Student: The target is a HEAT repeat domain-containing protein from Ignavibacteria.

Target sequence: MTKLILVLISLITFSTFAGNNKGDKVNDYAVASLIMGINSNNFGLRTSAAYMLGELKCEKGVIPLMRMLKSENREDARIVAALALFKIGNAKGIFAIKQAIKFDQSERVRRLCTNFYHAYSEKSTVIELLAHR

Starting nanobody: QVQLQESGGGLVQAGGSLRLSCAASGTILKNAIVGWYRQAPGKEREFVATILPDNSPVYADSVKGRFTISRDNAKNTVYLQMNSLKPEDTAVYYCAVPRLGFGRDFVIYKYWGQGTQVTVSS

Co-folded model of the target and the binder:
């Protein structure tokens, strides 16, 4: 029997578990590798790299992530880019999320970007479900 | 059921080495993001290293050059080789595997192991 594992993350804003509001410190080669990953022909690598840029709060990823949010054909990839931009919290990225609320062709992307923007504006919790083991 | 099991921790003198393992069941680690995190007593959990689907590594500055992450697909296991250990490396080490769930409400399933203790004495 397979159980769905559900773990709720804290009410506390998008600061802090992998570090502080400044993000985790990684070297320039690692950041460059993540940015190159966004440009890969491999969907899994693009979305994984985007996810990690958000997790590590890498400011240098903001412009590539904004491009990804605007240009990716798959809505799943655009959503990961928006999540990463939300986690980084840079003003340019937040503006791109606002633009996606109005202009993305996918209702699902517009709705999720609305949730990210409201969570950012209200400094409220984004619910992230951690799998329970 | 997805389960992650860390092993390989222990007590070691400064300058020594340990190899941590993260073995998975119920999911395939090939082409996955797999990360190592650590938490010292009274401190927040911090990033250590991750391996990307193409096996590209990412390291925290504090461990670069001393730690190496790798993947063995045949054993469905990810390793963290820790060399030149320092007392500051003392922590519980966790592996984590995020899975992105793209339902109506965006969801990340992030699987964590139970952790393995690493203690580095001076």
């Amino acid at each position: 029997m397979t159980k769905l594992i559900l773990v709720l993350i804290s009410l506390i804003t998008f600061s802090t578990f992998a570090g502080n509001n400044k993000g985790d410190k990684v070297n320039d080669y690692a950041v460059a590798s993540l940015i190159m990953g966004i440009n890969s022909n491999n969907f899994g690598l693009r979305t994984s790299a985007a996810y990690m840029l958000g997790e590590l709060k890498c400011e240098k990823g903001v412009i590539p992530l904004m491009r990804m949010l605007k240009s990716e054909n798959r809505e799943d990839a655009r959503i990961v880019a928006a999540l990463a931009l939300f986690k980084i919290g840079n003003a340019k990225g937040i503006f791109a999320i606002k633009q996606a609320i109005k202009f993305d062709q996918s209702e699902r992307v517009r709705r999720l970007c609305t949730n990210f923007y409201h969570a950012y504006s209200e400094k409220s919790t984004v619910i992230e479900l951690l799998a329970h083991r | 059921q997805v389960q992650l099991q860390e092993s390989g921790g222990g007590l070691v003198q400064a300058g020594g080495s340990l190899r941590l393992s993260c073995a998975a069941s119920g999911t395939i680690l090939k082409n996955a993001i797999v990360g190592w995190y650590r938490q010292a007593p009274g401190k927040e959990r911090e990033f250590v290293a991750t391996i990307l689907p193409d096996n590209s590594p990412v390291y925290a500055d504090s461990v670069k050059g001393r730690f190496t992450i790798s993947r063995d697909n045949a054993k469905n296991t990810v390793y963290l080789q820790m060399n030149s250990l320092k007392p500051e490396d003392t922590a519980v080490y966790y592996c984590a595997v995020p899975r992105l769930g793209f339902g109506r409400d965006f969801v990340i399933y992030k699987y964590w192991g139970q952790g393995t203790q690493v203690t580095v004495s001076s």

Tutor: All structures and binding effects here come from computed models of the complex, not from measurements.

Student: Numbering sequentially, binder L52 touches target L34 and L45, P98 touches target Y51, and I108 touches target Y51, L83 and E128. Tell me whether L52F+P98I+I108V affects binding.

Tutor: It seems to: predicted binding weakens. F52 adds target S48 and M52, but V108 keeps only Y51, and binder D61 loses its backbone hydrogen bond to target K25. The pose shifts, perhaps to accommodate the ring.

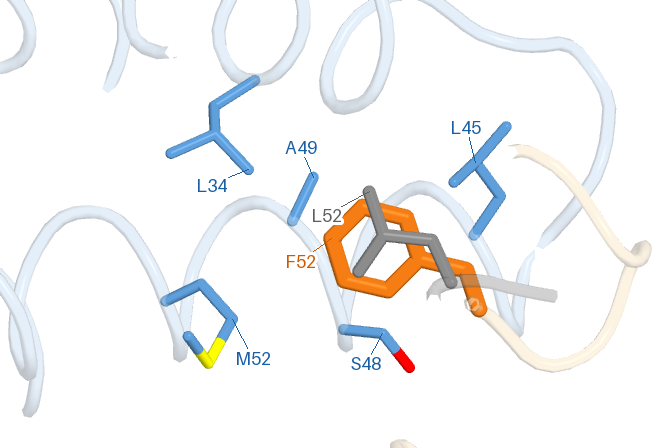
L52F near target L34, L45, S48 and M52, with the old side chain gray, the new orange and the target blue. Here and below, any dashes link polar atoms that lie close in one sampled model; the discussion ignores those that don't recur across predictions.

Student: Binder P98 and L100 meet target Y51; F106 meets target I79, L83 and L112. Classify P98I+L100P+F106L as affinity-enhancing, affinity-reducing or neutral.

Tutor: Strongly affinity-reducing in the prediction, with no reliable pose. Proline may distort CDR3.

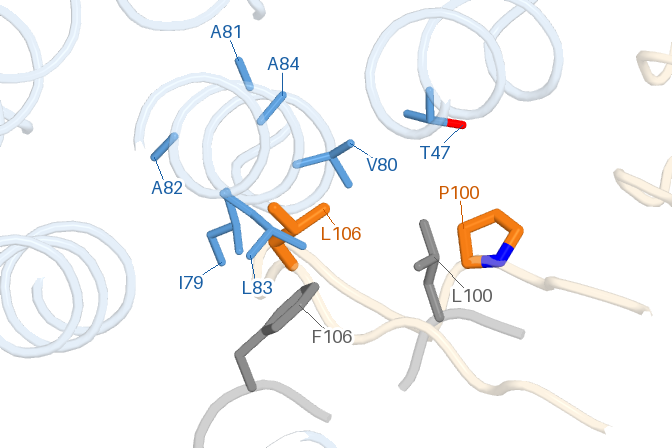
F106L and L100P overlaid on the earlier pose, near target I79, V80 and L83.

Student: Does L52Q+P98M+L100F, at positions touching target L34, L45 and Y51, weaken the interaction?

Tutor: No, the modelled interaction is essentially unaffected. In a shifted pose, Q52 trades target L34 for a hydrogen bond to S48, while F100 adds target T47 and V80. Gains and losses may cancel; the starting design remains the current lead.

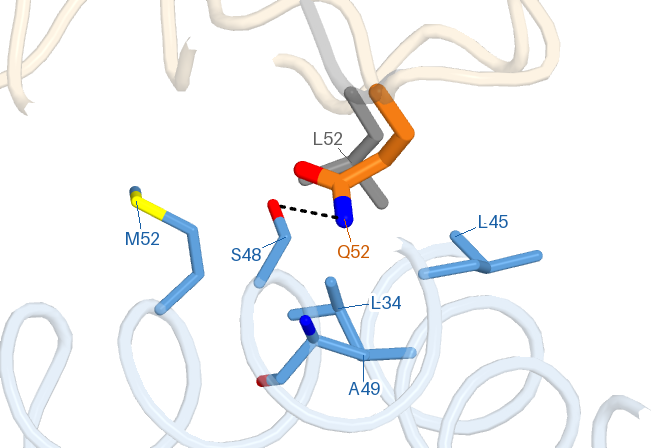
L52Q near target L34, L45 and S48.

Student: Binder S56 grazes target S33, D105 forms a salt bridge with target R111, and I108 lies against target Y51 and L83. Does S56G+D105W+I108F leave binding better or worse?

Tutor: Far worse, as predicted without a dependable pose. Removing the charge pair and adding bulk could both hurt.

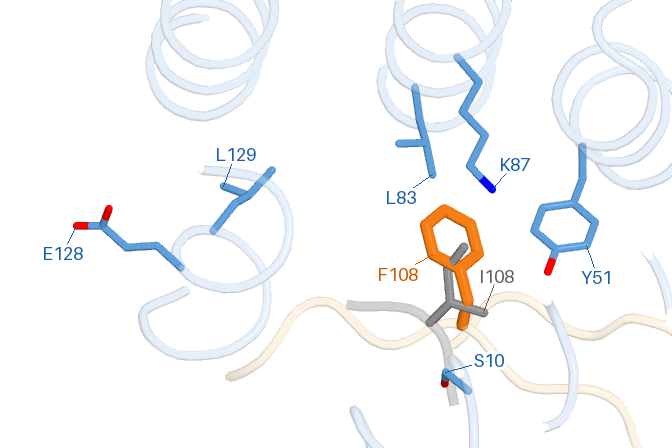
I108F near target Y51, L83 and E128.

Student: Binder Y59 skims target V26 and its neighbors, while F106 and I108 share target L83. Does Y59W+F106P+I108L affect binding?

Tutor: It seems to: computed binding weakens sharply. No convincing complex emerges, so contacts cannot identify the cause.

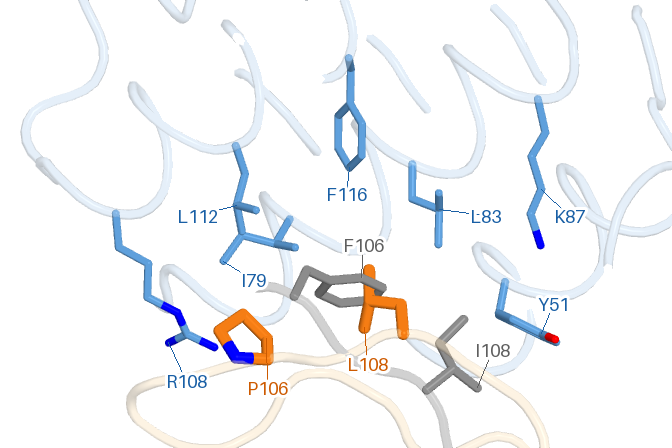
F106P and I108L near target Y51, I79, L83 and L112.

Student: Binder L52 contacts target L34 and L45, L100 target Y51, and Y111 target A131. How would you classify L52P+L100H+Y111E?

Tutor: Strongly affinity-reducing by prediction, with placement uncertain. Proline may disturb CDR2, and the other replacements make packing positions more polar.

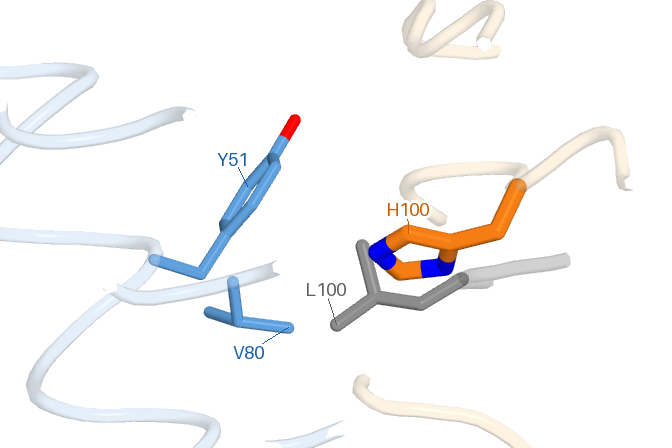
L100H near target Y51 and V80.

Student: Binder D54 rests on target L45; R104 brushes target R111, the salt-bridge partner of binder D105. Does D54P+R104G+D105E weaken the interaction?

Tutor: Yes, greatly in the model, which finds no trustworthy pose. Glutamate keeps the charge, so its extra length or altered loop shapes may matter.

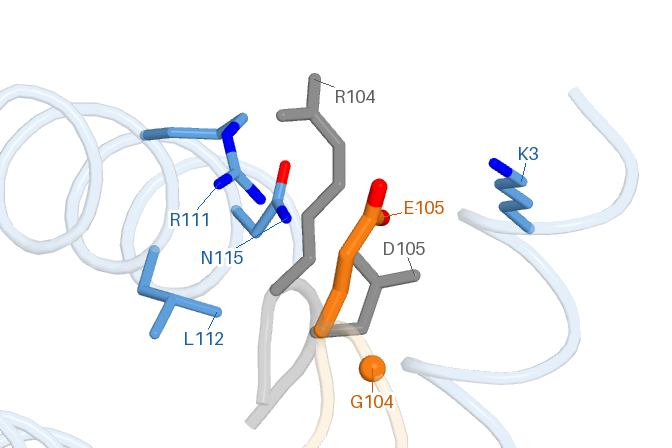
D105E and R104G near target R111, L112 and N115.

Student: Binder T50 touches target M52, F102 target D76 and V80, and I108 target Y51 and L83. Is T50M+F102R+I108W better or worse?

Tutor: Predicted binding is far worse, and the pose is unresolved. Methionine and tryptophan may overcrowd the interface.

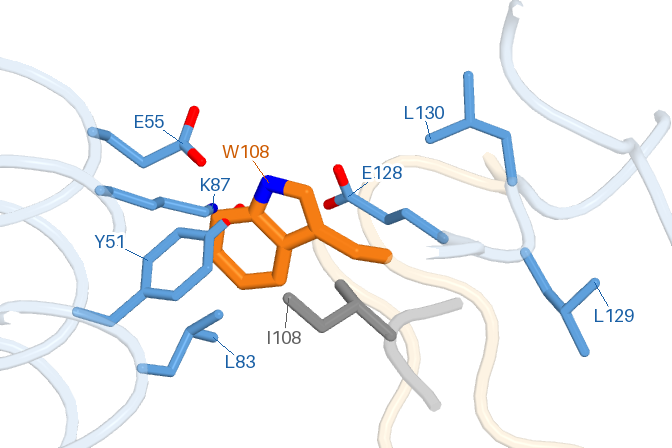
I108W overlaid on the earlier pose, near target Y51, L83 and E128.

Student: Binder F102 sits on target D76 and V80, R104 grazes target R111, and Y109 grazes target L129 and A131. Tell me whether F102N+R104Q+Y109M affects binding.

Tutor: It seems to: modelled binding drops steeply. The pose moves, N102 only brushes target D76, and binder F106 loses target L83 while gaining a backbone hydrogen bond to R108. Lost nonpolar packing is a plausible cause.

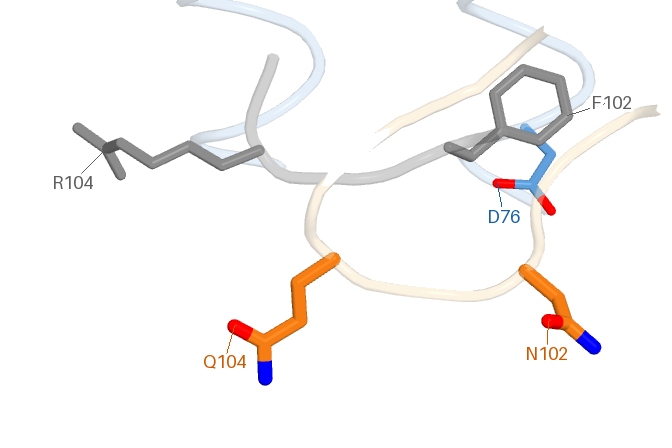
F102N and R104Q near target D76, with the old binder overlaid on the new pose.

Student: Binder V58 contacts target A30 and L34, L100 target Y51, and V107 target L129. Classify V58I+L100F+V107P.

Tutor: Affinity-enhancing in the prediction, so it becomes the current lead. I58 keeps the same partners, F100 covers target T47, S48, Y51 and V80, and P107 meets target L112 and F116. As the pose shifts, binder K110 gains a hydrogen bond to target Y51, and binder F106 leaves target I79 and L83. Broader packing may help, but no replacement earns sole credit, and L100F also appears in the neutral variant.

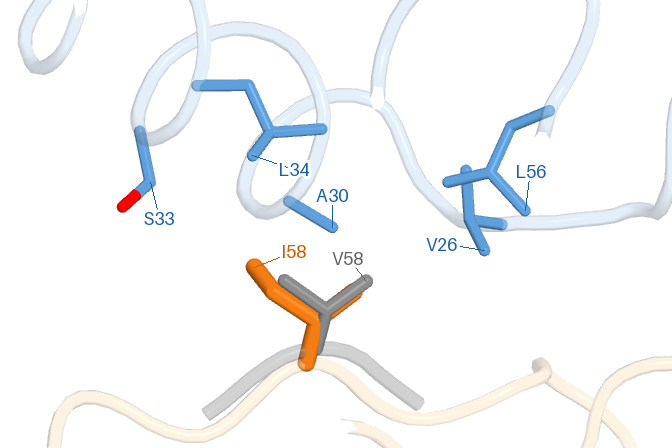
V58I near target A30 and L34.

Student: Does I58W+P107W, at positions now touching target A30, L34, L112 and F116, weaken the interaction?

Tutor: Yes, the predicted loss is large, with no credible pose. The tryptophans are probably too bulky against these helices.

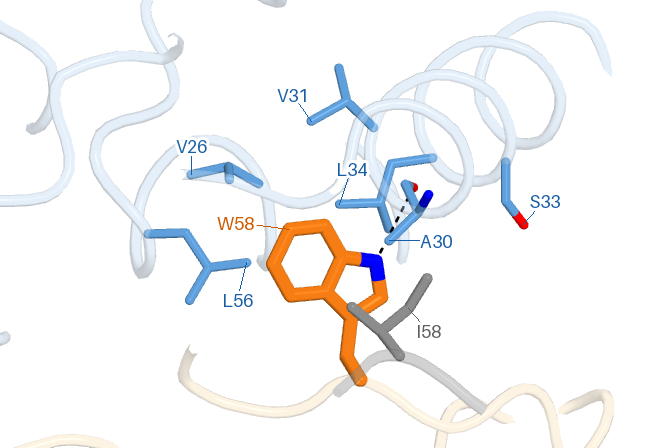
I58W near target V26, A30 and L34.

Student: Binder L52 and I58 share target L34 and touch target L45 and A30, respectively. Is L52Y+I58Y better or worse than the current lead?

Tutor: Far worse by computation, without a settled pose. This nonpolar patch may lack room for rings bearing hydroxyls.

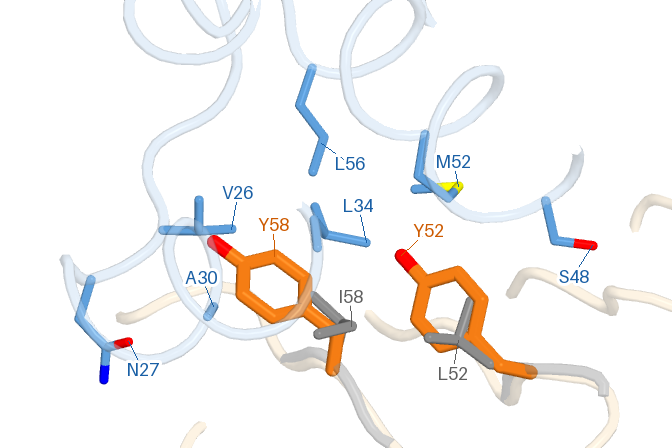
I58Y and L52Y overlaid on the earlier pose, near target A30, L34 and M52.

Student: Binder I33, P98 and F100 surround target Y51, with I33 also on target S48 and M52. Does I33A+P98W+F100W affect binding?

Tutor: It seems to: expected binding falls greatly. W98 hydrogen-bonds to target Y51, but in the shifted pose A33 and W100 lose that residue, and binder K110 loses its bond to it. The new sizes probably fit poorly around the tyrosine.

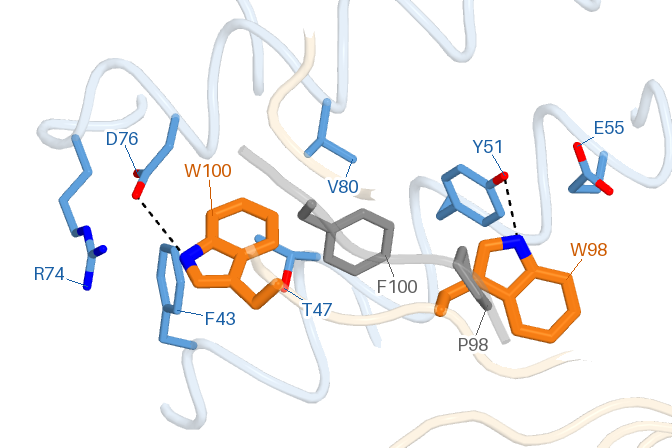
F100W and P98W near target T47, Y51 and V80.

Student: Binder P53 meets target L45 and S48, I108 meets target Y51 and L83, and Y109 has no consistent partner. Classify P53K+I108P+Y109F.

Tutor: Strongly affinity-reducing in the model, with no reliable placement. Removing one proline and adding another may reshape both loops.

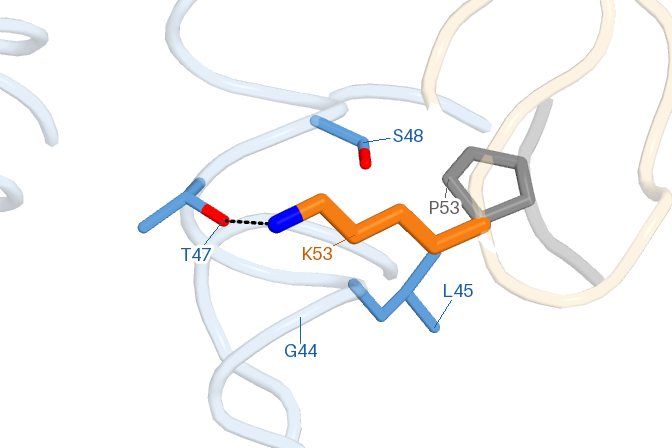
P53K near target G44, L45 and S48.

Student: Binder P107 lies on target L112 and F116, and I108 on target Y51 and L83. Does P107L+I108G weaken the interaction?

Tutor: Yes, severely by prediction, leaving the pose uncertain. CDR3 likely loses both rigidity and a packing side chain.

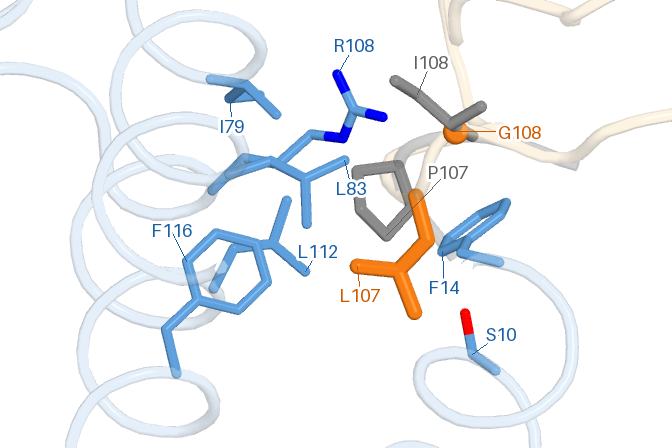
P107L and I108G overlaid on the earlier pose, near target L83, L112 and F116.

Student: Binder I33 touches target S48, Y51 and M52, and P98 touches target Y51. Does I33L+P98V leave binding better or worse?

Tutor: Better, as modelled, and both replacements join the current lead. Each keeps its partners, while binder P53 gains target G44 and binder P107 loses target L112. A subtly improved fit is possible, but the contacts do not establish why.

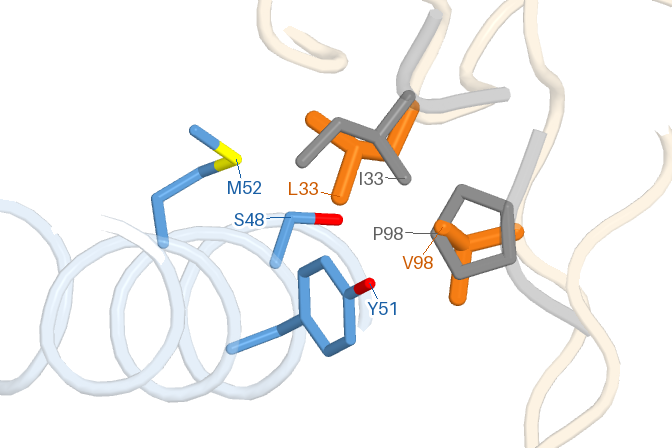
I33L and P98V near target S48, Y51 and M52.

Student: Binder N31 has no regular contact, F106 now only grazes target R108 and L112, and I108 meets target Y51 and L83. Tell me whether N31G+F106R+I108V affects binding.

Tutor: It seems to: predicted binding improves, making this the current lead. G31 still lacks a partner, R106 makes a backbone hydrogen bond to target R108, and V108 retains target Y51 and L83. The bond may help, though it need not require arginine, and the individual effects cannot be separated.

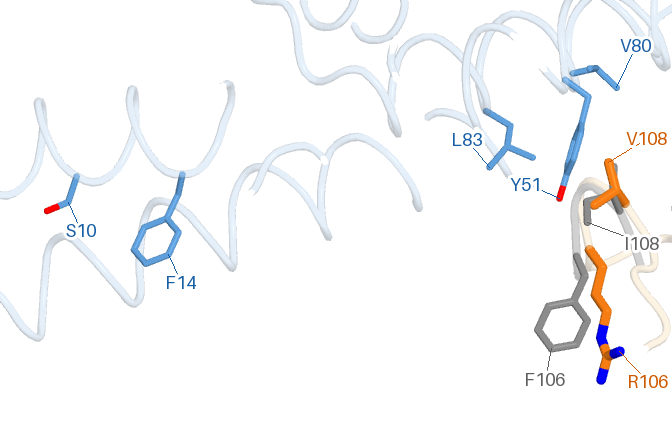
F106R and I108V near target Y51, V80 and L83.

Student: Binder L52 contacts target L34 and L45, F100 spans target T47, S48, Y51 and V80, and D105 pairs with target R111. Classify L52I+F100G+D105N.

Tutor: Strongly affinity-reducing by prediction, with no dependable complex. Losing both the ring and the salt bridge is a likely reason.

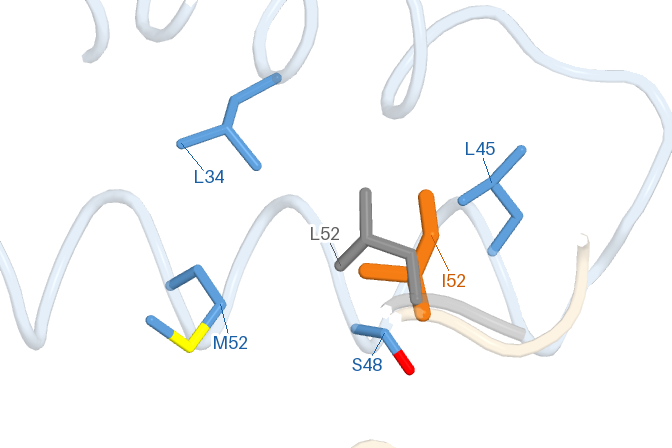
L52I overlaid on the earlier pose, near target L34 and L45.

Student: Which design is best overall?

Tutor: The one carrying N31G+I33L+V58I+P98V+L100F+F106R+V107P+I108V. It is predicted to bind far better than the start, with a confidently modelled interface.

Final sequence: QVQLQESGGGLVQAGGSLRLSCAASGTILKGALVGWYRQAPGKEREFVATILPDNSPIYADSVKGRFTISRDNAKNTVYLQMNSLKPEDTAVYYCAVVRFGFGRDRPVYKYWGQGTQVTVSS

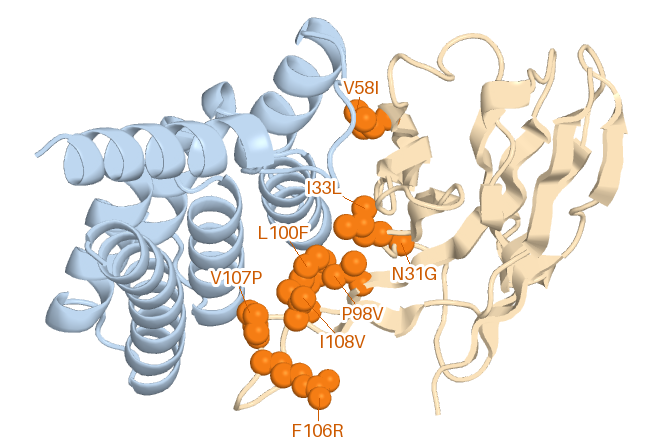
The final complex, with the target pale blue, the binder pale orange and changed side chains as orange spheres.

Student: What does this target want from a binder?

Tutor: The predictions favor closely fitted nonpolar side chains around target Y51: leucine at binder position 33, valines at 98 and 108, and phenylalanine at 100. Aliphatic binder L52 and I58 cover target A30, L34 and L45, framework F47 covers target V26, M52 and L56, and binder P107 rests on target L83 and F116.

They also favor keeping the polar anchors: acidic binder D105 with target R111, basic binder K110 with target E55 and Y51, and binder D61 with the backbone of target K25 and N27.

Variants fare worse with aromatics at binder positions 52, 58, 107 or 108, tiny residues at 33, 100 or 108, or replacements of F102 or D105. Because these changes come in combinations, they are patterns to avoid rather than proven individual effects.